Designing a nanobody against the UPF0235 protein DRJ31_04150

The target is UPF0235 protein DRJ31_04150 from a Candidatus Verstraetearchaeota archaeon: MGFVEDLGKAVRVKVCVKPQSGEDRFSLEGDELVYYTVEPLVKGRANASLVKALTKTLKVPREHVNIIYGVRDSVKVVEVRGVTVEEVKKRLLEALKKL

The starting binder is a nanobody of 125 residues: QVQLVESGGGVVQPGRSLRLSCAASGSNSDSYIIGWYRQAPGKQRELVASILLSSRSTNYADSVKGRFTISRDNSKNTMYLQMNSLKPEDTAVYYCYALSLVLTSSGFLKAEKYWGQGTQVTVSS

Backbone model:
Amino acid sequence: MGFVEDLGKAVRVKVCVKPQSGEDRFSLEGDELVYYTVEPLVKGRANASLVKALTKTLKVPREHVNIIYGVRDSVKVVEVRGVTVEEVKKRLLEALKKL
Amino acid sequence: QVQLVESGGGVVQPGRSLRLSCAASGSNSDSYIIGWYRQAPGKQRELVASILLSSRSTNYADSVKGRFTISRDNSKNTMYLQMNSLKPEDTAVYYCYALSLVLTSSGFLKAEKYWGQGTQVTVSS
């Protein structure tokens, strides 16, 4: 079991969104990927924040990042095209360790 | 794969201090939490202290708060546990650990714990 699934030409990333936080950042908490955002979980604000953060973190075009499940839920599955699971691992670790 | 080697354990009197070191080698770039667990005779392994590398947040077991301090020397890939005001109840084998991202053969990215060999700390008069 994991939080990123390789689909060949894309990956699926499971992420728990925690809205109305003090900052925008990713965190690995135990086995789960968590995205904290200052944005509320209303009118797509938290979703837009998540998509923007993934676009920047994974270095893919915005149109390659789509929430495919959990649009209204705190736990979301995001499909990201144009990136391998190895690239996701590398880039996510870079973001998680950025000081 | 990350490799962890502890040092600094020993026998000390109650009230004294010890400093444990954990040297990381190999592929420690995959780690995002590092820390210490301990295991006393007949007990399960328990968390003592950890650092979340992204935020540098620390977490301590209640039994050691105010007495133990976890720290990291980024230049040496070394983590430390400063143990002050040691008590007999602190007697245990202390393990360094790391949580790292692992790509499984089935194509999932998951967290995995890696452990050092342990170092004995004995607090006795």

The site on the target combines a helical stretch from V85 to K97, rich in leucine and lysine, with strand residues F3 to D6 and L28. Loop residues M1, G2, G30, D31, K98 and L99 complete it. Numbering runs sequentially along each chain, without an antibody scheme.

All structures here are computed models, and all outcomes are predictions drawn from them, not measurements. Each design is made from, and compared with, the best one so far, called the baseline. The starting binder has no reliable placement on the target, so its contacts are unknown.

We begin with A111K, in the binder's CDR3. If this replacement is made, the binder is predicted to bind the target worse. Lysine puts a long, charged chain where a methyl group was, but neither version docks reliably, so no contact explains the result. A111 stays.

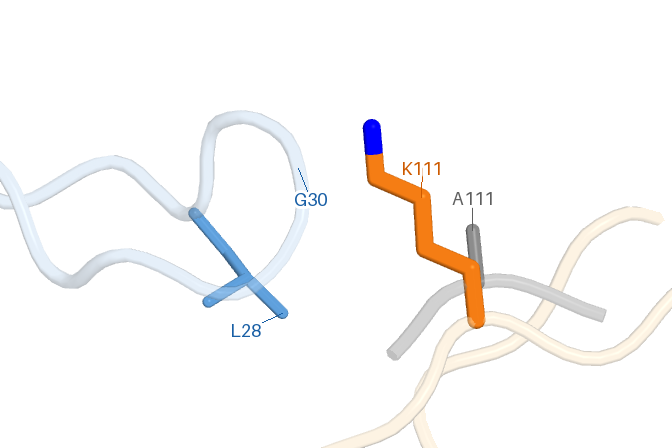
A111K near target L28 and G30, with the old binder laid onto the new pose, the old side chain gray, the new one orange and target residues blue. In every panel, a dashed line is a polar contact in that particular model; only those that persist from model to model count as bonds in the text.

L101F and F108K enlarge a CDR3 leucine and trade an aromatic ring for a charge, at positions with no known partners. With both in place, the binder is expected to underperform the baseline. Its placement remains uncertain, and the two effects cannot be separated.

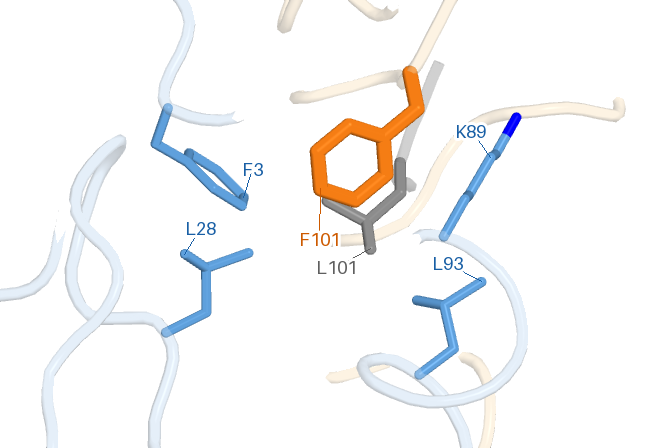
L101F with target F3, L28, K89 and L93.

S29Q lengthens a polar CDR1 residue whose contacts are likewise unknown. In silico, the variant's affinity is on par with the baseline. There is still no dependable pose to interpret, and the starting sequence is retained.

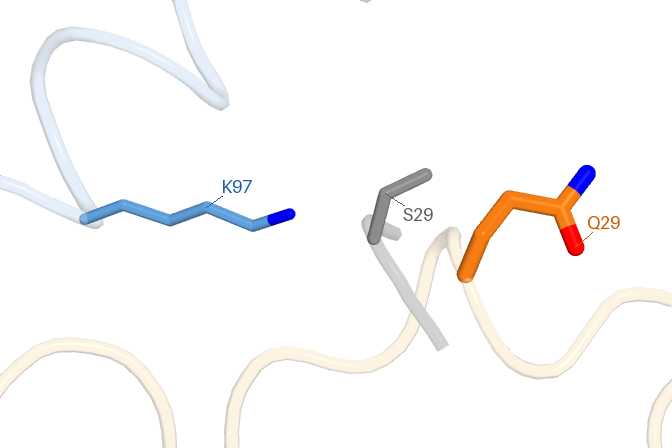
S29Q with target K97.

G107L and L109F add hydrophobic bulk at two CDR3 positions with no assigned contacts. I'd call the pair a predicted loser for binding the target. The pose stays unresolved. Losing glycine's backbone freedom could matter, as could the larger ring, but neither is tested alone.

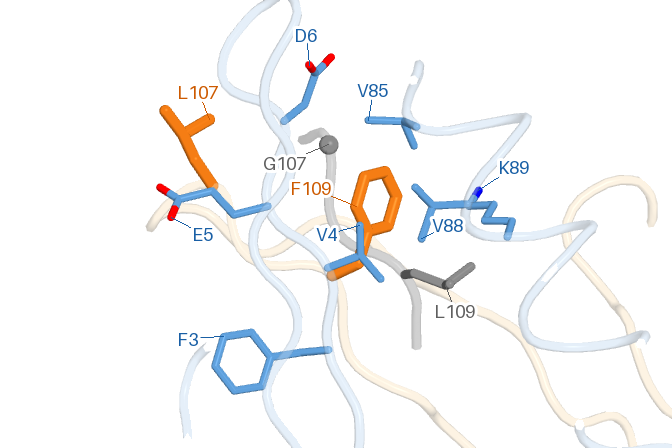
G107L and L109F with target F3, V4, E5, D6, V85, V88 and K89.

D30M exchanges a CDR1 aspartate, with no established partner, for a flexible nonpolar residue. If it is made, the binder is expected to bind worse. The acid may be useful, though without a trustworthy complex that is only a guess.

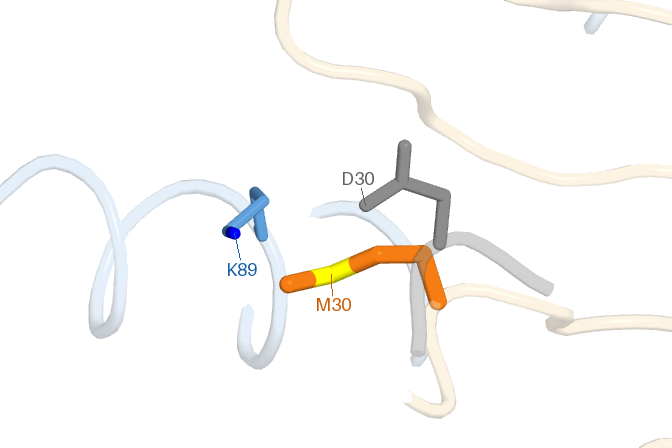
D30M near target K89, with the old binder laid onto the new pose.

I33V in CDR1 comes together with S55T in CDR2, removing a carbon from one side chain and adding one to the other. Neither old residue has known contacts. With these in place, the binder is predicted to outperform the baseline. It now adopts a credible pose, although neither V33 nor T55 touches the target consistently. The benefit may come through loop shape, and could belong to either replacement. Both are carried forward.

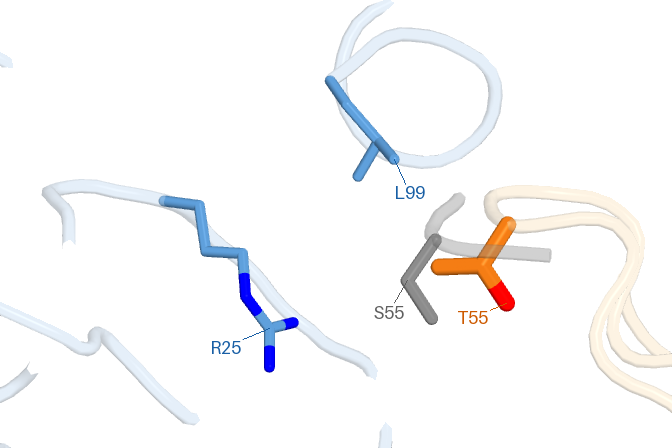
S55T with target R25 and L99.

In this baseline, binder D30 rests against target K89 and L93 and forms a salt bridge with K89. D30E keeps the charge and extends it by a methylene. In silico, affinity declines relative to the baseline, and the pose becomes uncertain. Since methionine also fared worse, aspartate's short reach may matter at this stage; charge alone seems insufficient.

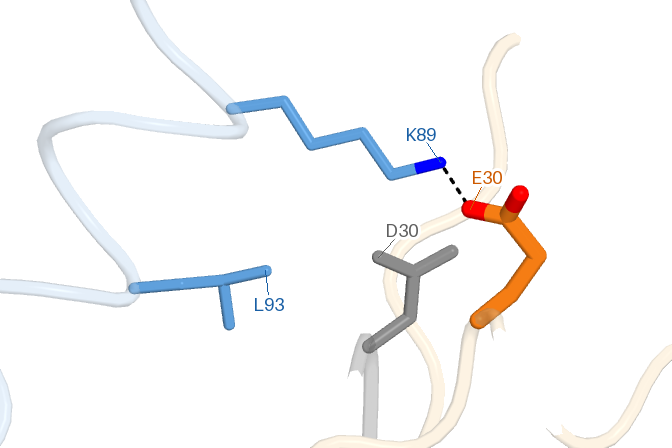
D30E with target K89 and L93.

N28I puts a branched hydrophobic residue in place of a CDR1 asparagine that makes no lasting target contact. I'd call it a winner for predicted binding, by a large margin. I28 makes no lasting contact either, but the binder shifts. Its V33 now lies against target L93 and K97, and its framework L47 meets target L99. It gives up the D30 salt bridge to target K89, the packing of Y32 against target L28, and the hydrogen bond from S54 to the backbone of target L96.

A plausible reading is that I28 reshapes CDR1 and so favors a better seat on the helix. A residue can evidently influence an interface without being part of it. This design becomes the baseline.

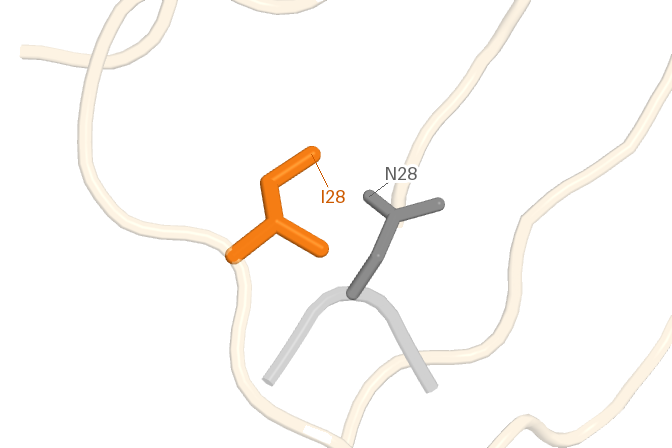
N28I, with no target residue near enough to be drawn.

L109V shortens a CDR3 leucine that touches target V4, V85 and K89 while its backbone hydrogen bonds to the backbone of target F3 and V4. If this replacement is made, the binder is predicted to bind about equally well. Valine keeps the backbone pairing and the packing with V4 and K89, but no longer reaches V85. Binder L101 also loses its backbone hydrogen bond to target K89 and its contact with L92. Valine suits extended backbones, and preserving the strand pairing may be what counts most here. The baseline keeps L109.

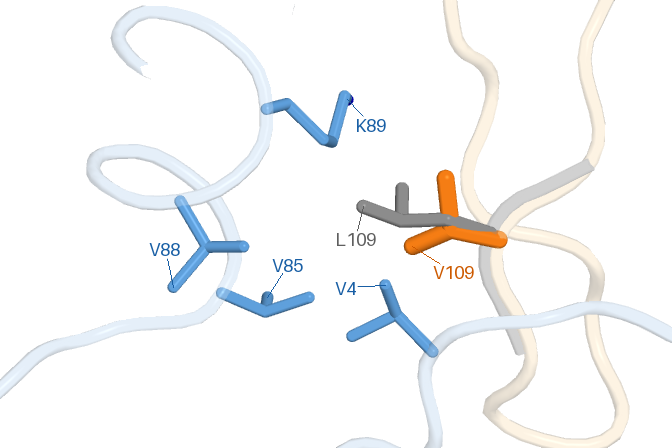
L109V with target V4, V85, V88 and K89.

V33Y places a phenol ring where the binder's valine meets target L93 and K97. With it in place, the modelled binder underperforms the baseline by a wide margin. No reliable pose remains. The likely reason is that the space against the helix accommodates a small side chain and tyrosine crowds it.

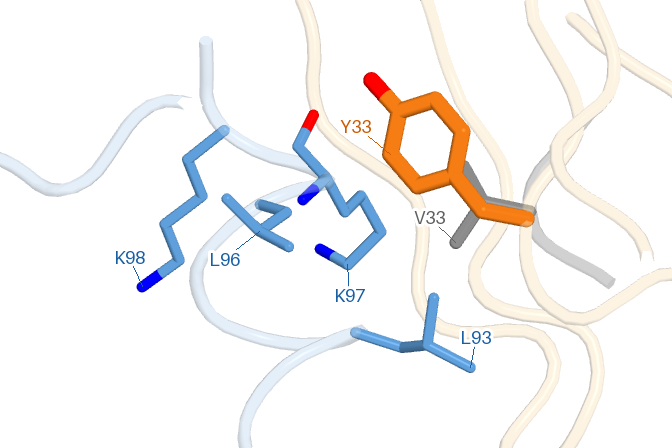
V33Y laid onto the earlier design's pose, with target L93, L96, K97 and K98.

Binder F108 lies across target M1, G2 and E5, and F108I keeps it hydrophobic while removing the ring. In silico, affinity falls far below the baseline. Isoleucine touches only G2, and neighboring binder L109 loses target V85. A broad, flat ring probably covers this end of the target in a way that a compact, branched chain cannot.

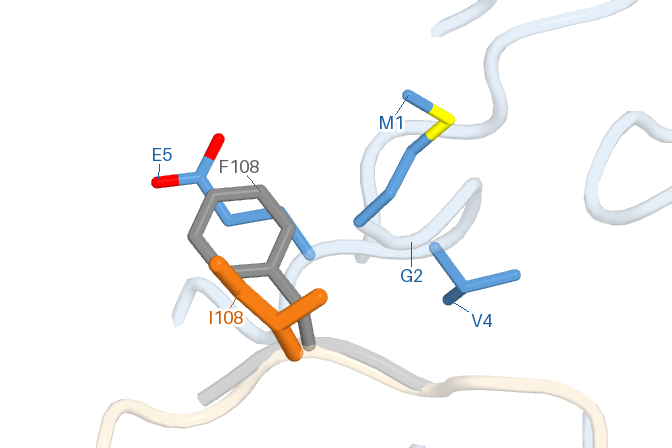
F108I with target M1, G2, V4 and E5.

V33P and L103F alter the binder valine that contacts target L93 and K97 and a CDR3 leucine that contacts target V85. I'd call this pair a heavy loser for predicted binding. The binder can no longer be placed with confidence. Proline may distort the backbone, or phenylalanine may be too large beside V85; this design cannot tell us which.

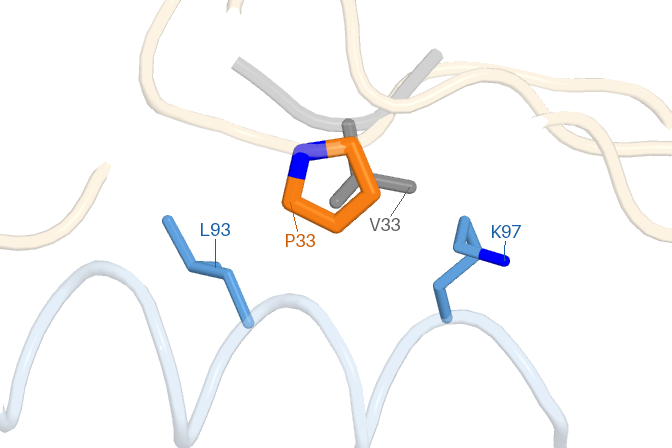
V33P laid onto the earlier design's pose, with target L93 and K97.

S57P and T58Y change neighbors in CDR2. S57 hydrogen bonds to target E94 and K97 and also leans against K97, which T58 only grazes. If both are made, the binder is predicted to bind far worse. Neither new residue holds a target contact, and the pose moves. Binder V33 leaves target L93 and K97, and binder L47 leaves target L99. Instead, the backbone of binder S29 bonds to target K97, while binder D30 and Y32 meet target L93 and L28, respectively. Proline cannot supply serine's hydrogen bonds, a plausible cause, although tyrosine may contribute.

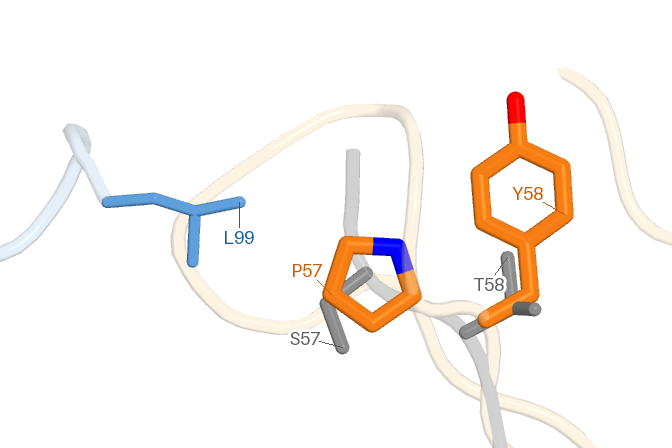
S57P and T58Y near target L99, with the old binder laid onto the new pose.

F108I now appears with L109R. The binder's phenylalanine covers target M1, G2 and E5, and its leucine pairs with the target strand while touching V4, V85 and K89. With both replacements in place, the binder is expected to underperform the baseline badly, and its pose is undefined. Arginine seems ill suited to a patch of valines and lysine, but F108I is very costly alone, so arginine's share is unclear.

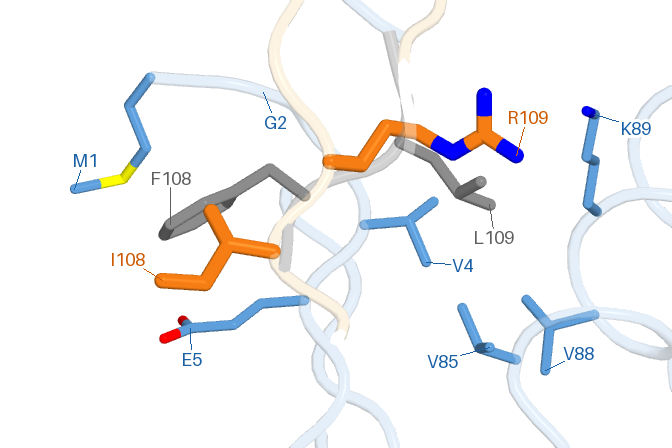
F108I and L109R with target M1, G2, V4, E5, V85, V88 and K89.

S50L and L101I span CDR2 and CDR3. S50 hydrogen bonds to the backbone of target K97. L101 nestles among target F3, K89, L92 and L93, and its backbone bonds to K89. In silico, the variant's affinity declines sharply relative to the baseline.

L50 touches K97 but has no hydroxyl for the hydrogen bond. I101 keeps the backbone bond and the packing with K89 and L93, yet misses F3 and L92. Binder V33, N59 and L103 also lose target K97, K98 and V85, respectively. Isoleucine branches closer to the backbone than leucine and may fill this recess less well, though either replacement could drive the decline.

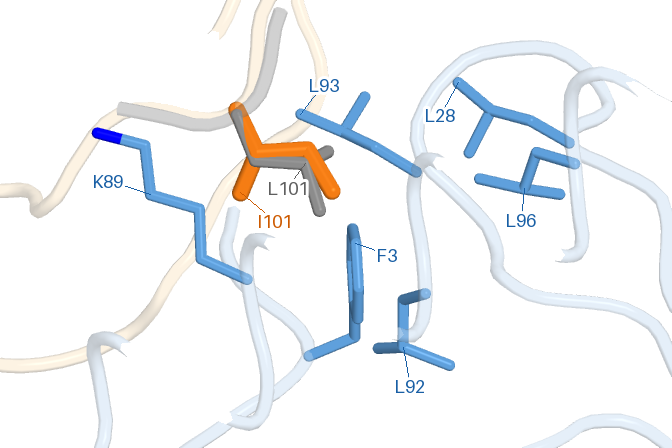
L101I with target F3, L28, K89, L92, L93 and L96.

I51S puts a small polar residue in place of a CDR2 isoleucine that only brushes target K97. I'd call it a loser for binding in the model. Serine has no persistent target contact, but so marginal a loss explains little. Isoleucine here commonly packs into the nanobody's own core, so it may be supporting CDR2.

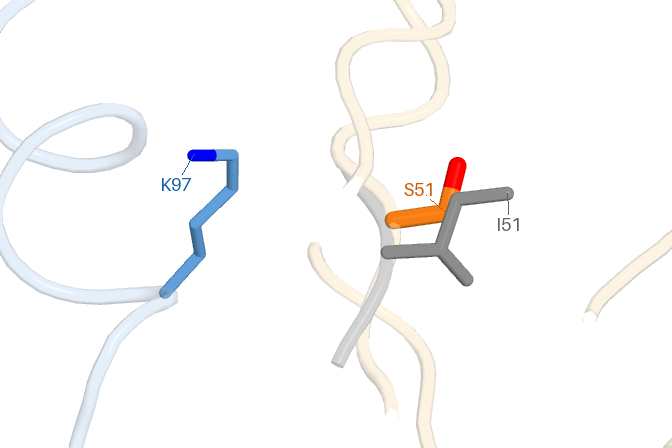
I51S with target K97.

K110L removes the charge from a CDR3 lysine in glancing contact with target M1, G2 and F3. If it is made, the binder is expected to bind much worse. Leucine just reaches target K14. Binder G107 gains a backbone pairing with target R12, and F108 gains target R12 and V77. Meanwhile, binder S50 loses its hydrogen bond to target K97, and binder N59 and L101 lose target K98 and F3. The lysine may help keep CDR3 properly aligned, and the new contacts apparently do not repay those lost.

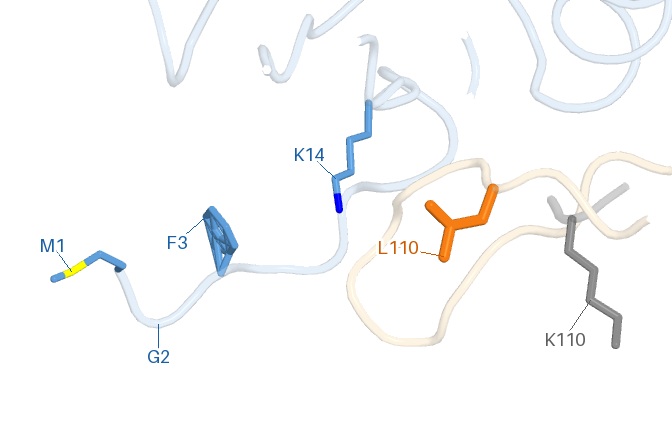
K110L with target M1, G2, F3 and K14.

S31D introduces an acid at a CDR1 serine that lightly touches target K89 and L93. With it in place, the binder is predicted to outperform the baseline. D31 sits against K89 and forms a salt bridge with it, and binder K113 gains a hydrogen bond to the backbone of target L28. Charge pairing is the likely benefit, since K89 regains the kind of partner it lost when the pose shifted with N28I. S31D is kept.

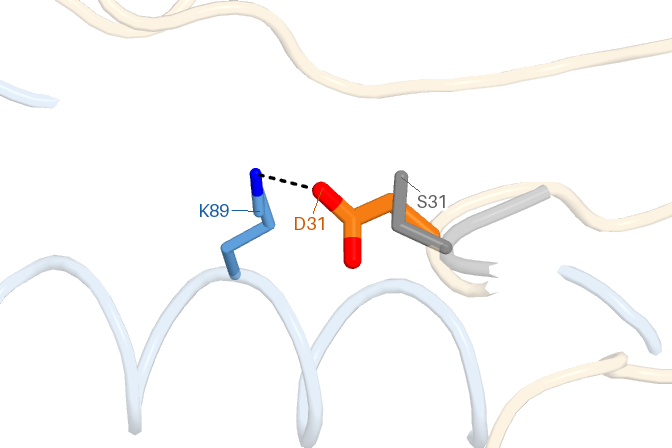
S31D with target K89.

The best design overall carries N28I, S31D, I33V and S55T. It has a confidently modelled interface and is predicted to bind far better than the start: QVQLVESGGGVVQPGRSLRLSCAASGSISDDYVIGWYRQAPGKQRELVASILLSTRSTNYADSVKGRFTISRDNSKNTMYLQMNSLKPEDTAVYYCYALSLVLTSSGFLKAEKYWGQGTQVTVSS

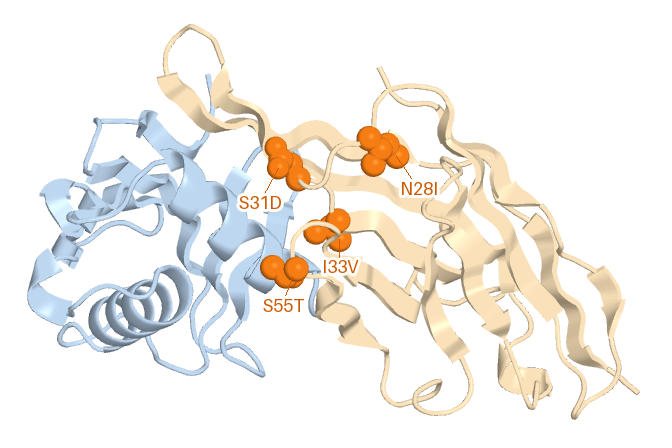
The whole final complex, with the target pale blue, the binder pale orange and side chains that differ from the start as orange spheres.

The predictions favor a binder whose CDR3 pairs with the target's N-terminal strand, through the backbone of G107 with target D6 and of L109 with target F3 and V4. Binder position 108 prefers its aromatic ring, while 109 accepts leucine or valine. Binder L101 fills the hydrophobic patch around target F3, L92 and L93, and L103 covers target V85. Binder L99, A111 and K113 gather around target L28.

Along the helix, the favored binder has an acid at 31 for target K89, a small aliphatic residue at 33 for target L93 and K97, and serines at 50 and 57 to hydrogen bond around target E94 and K97. Binder L52 also rests on the helix, while N59 and L47 meet the target's terminal K98 and L99. Binder I28, I51 and K110 are favored despite little or no direct contact.

The predictions argue against a bulky ring at binder position 33, isoleucine at 108, serine at 51 and leucine at 110. Prolines at 33 or 57, arginine at 109, leucine at 50 and isoleucine at 101 also warrant caution, although each is seen only alongside another replacement.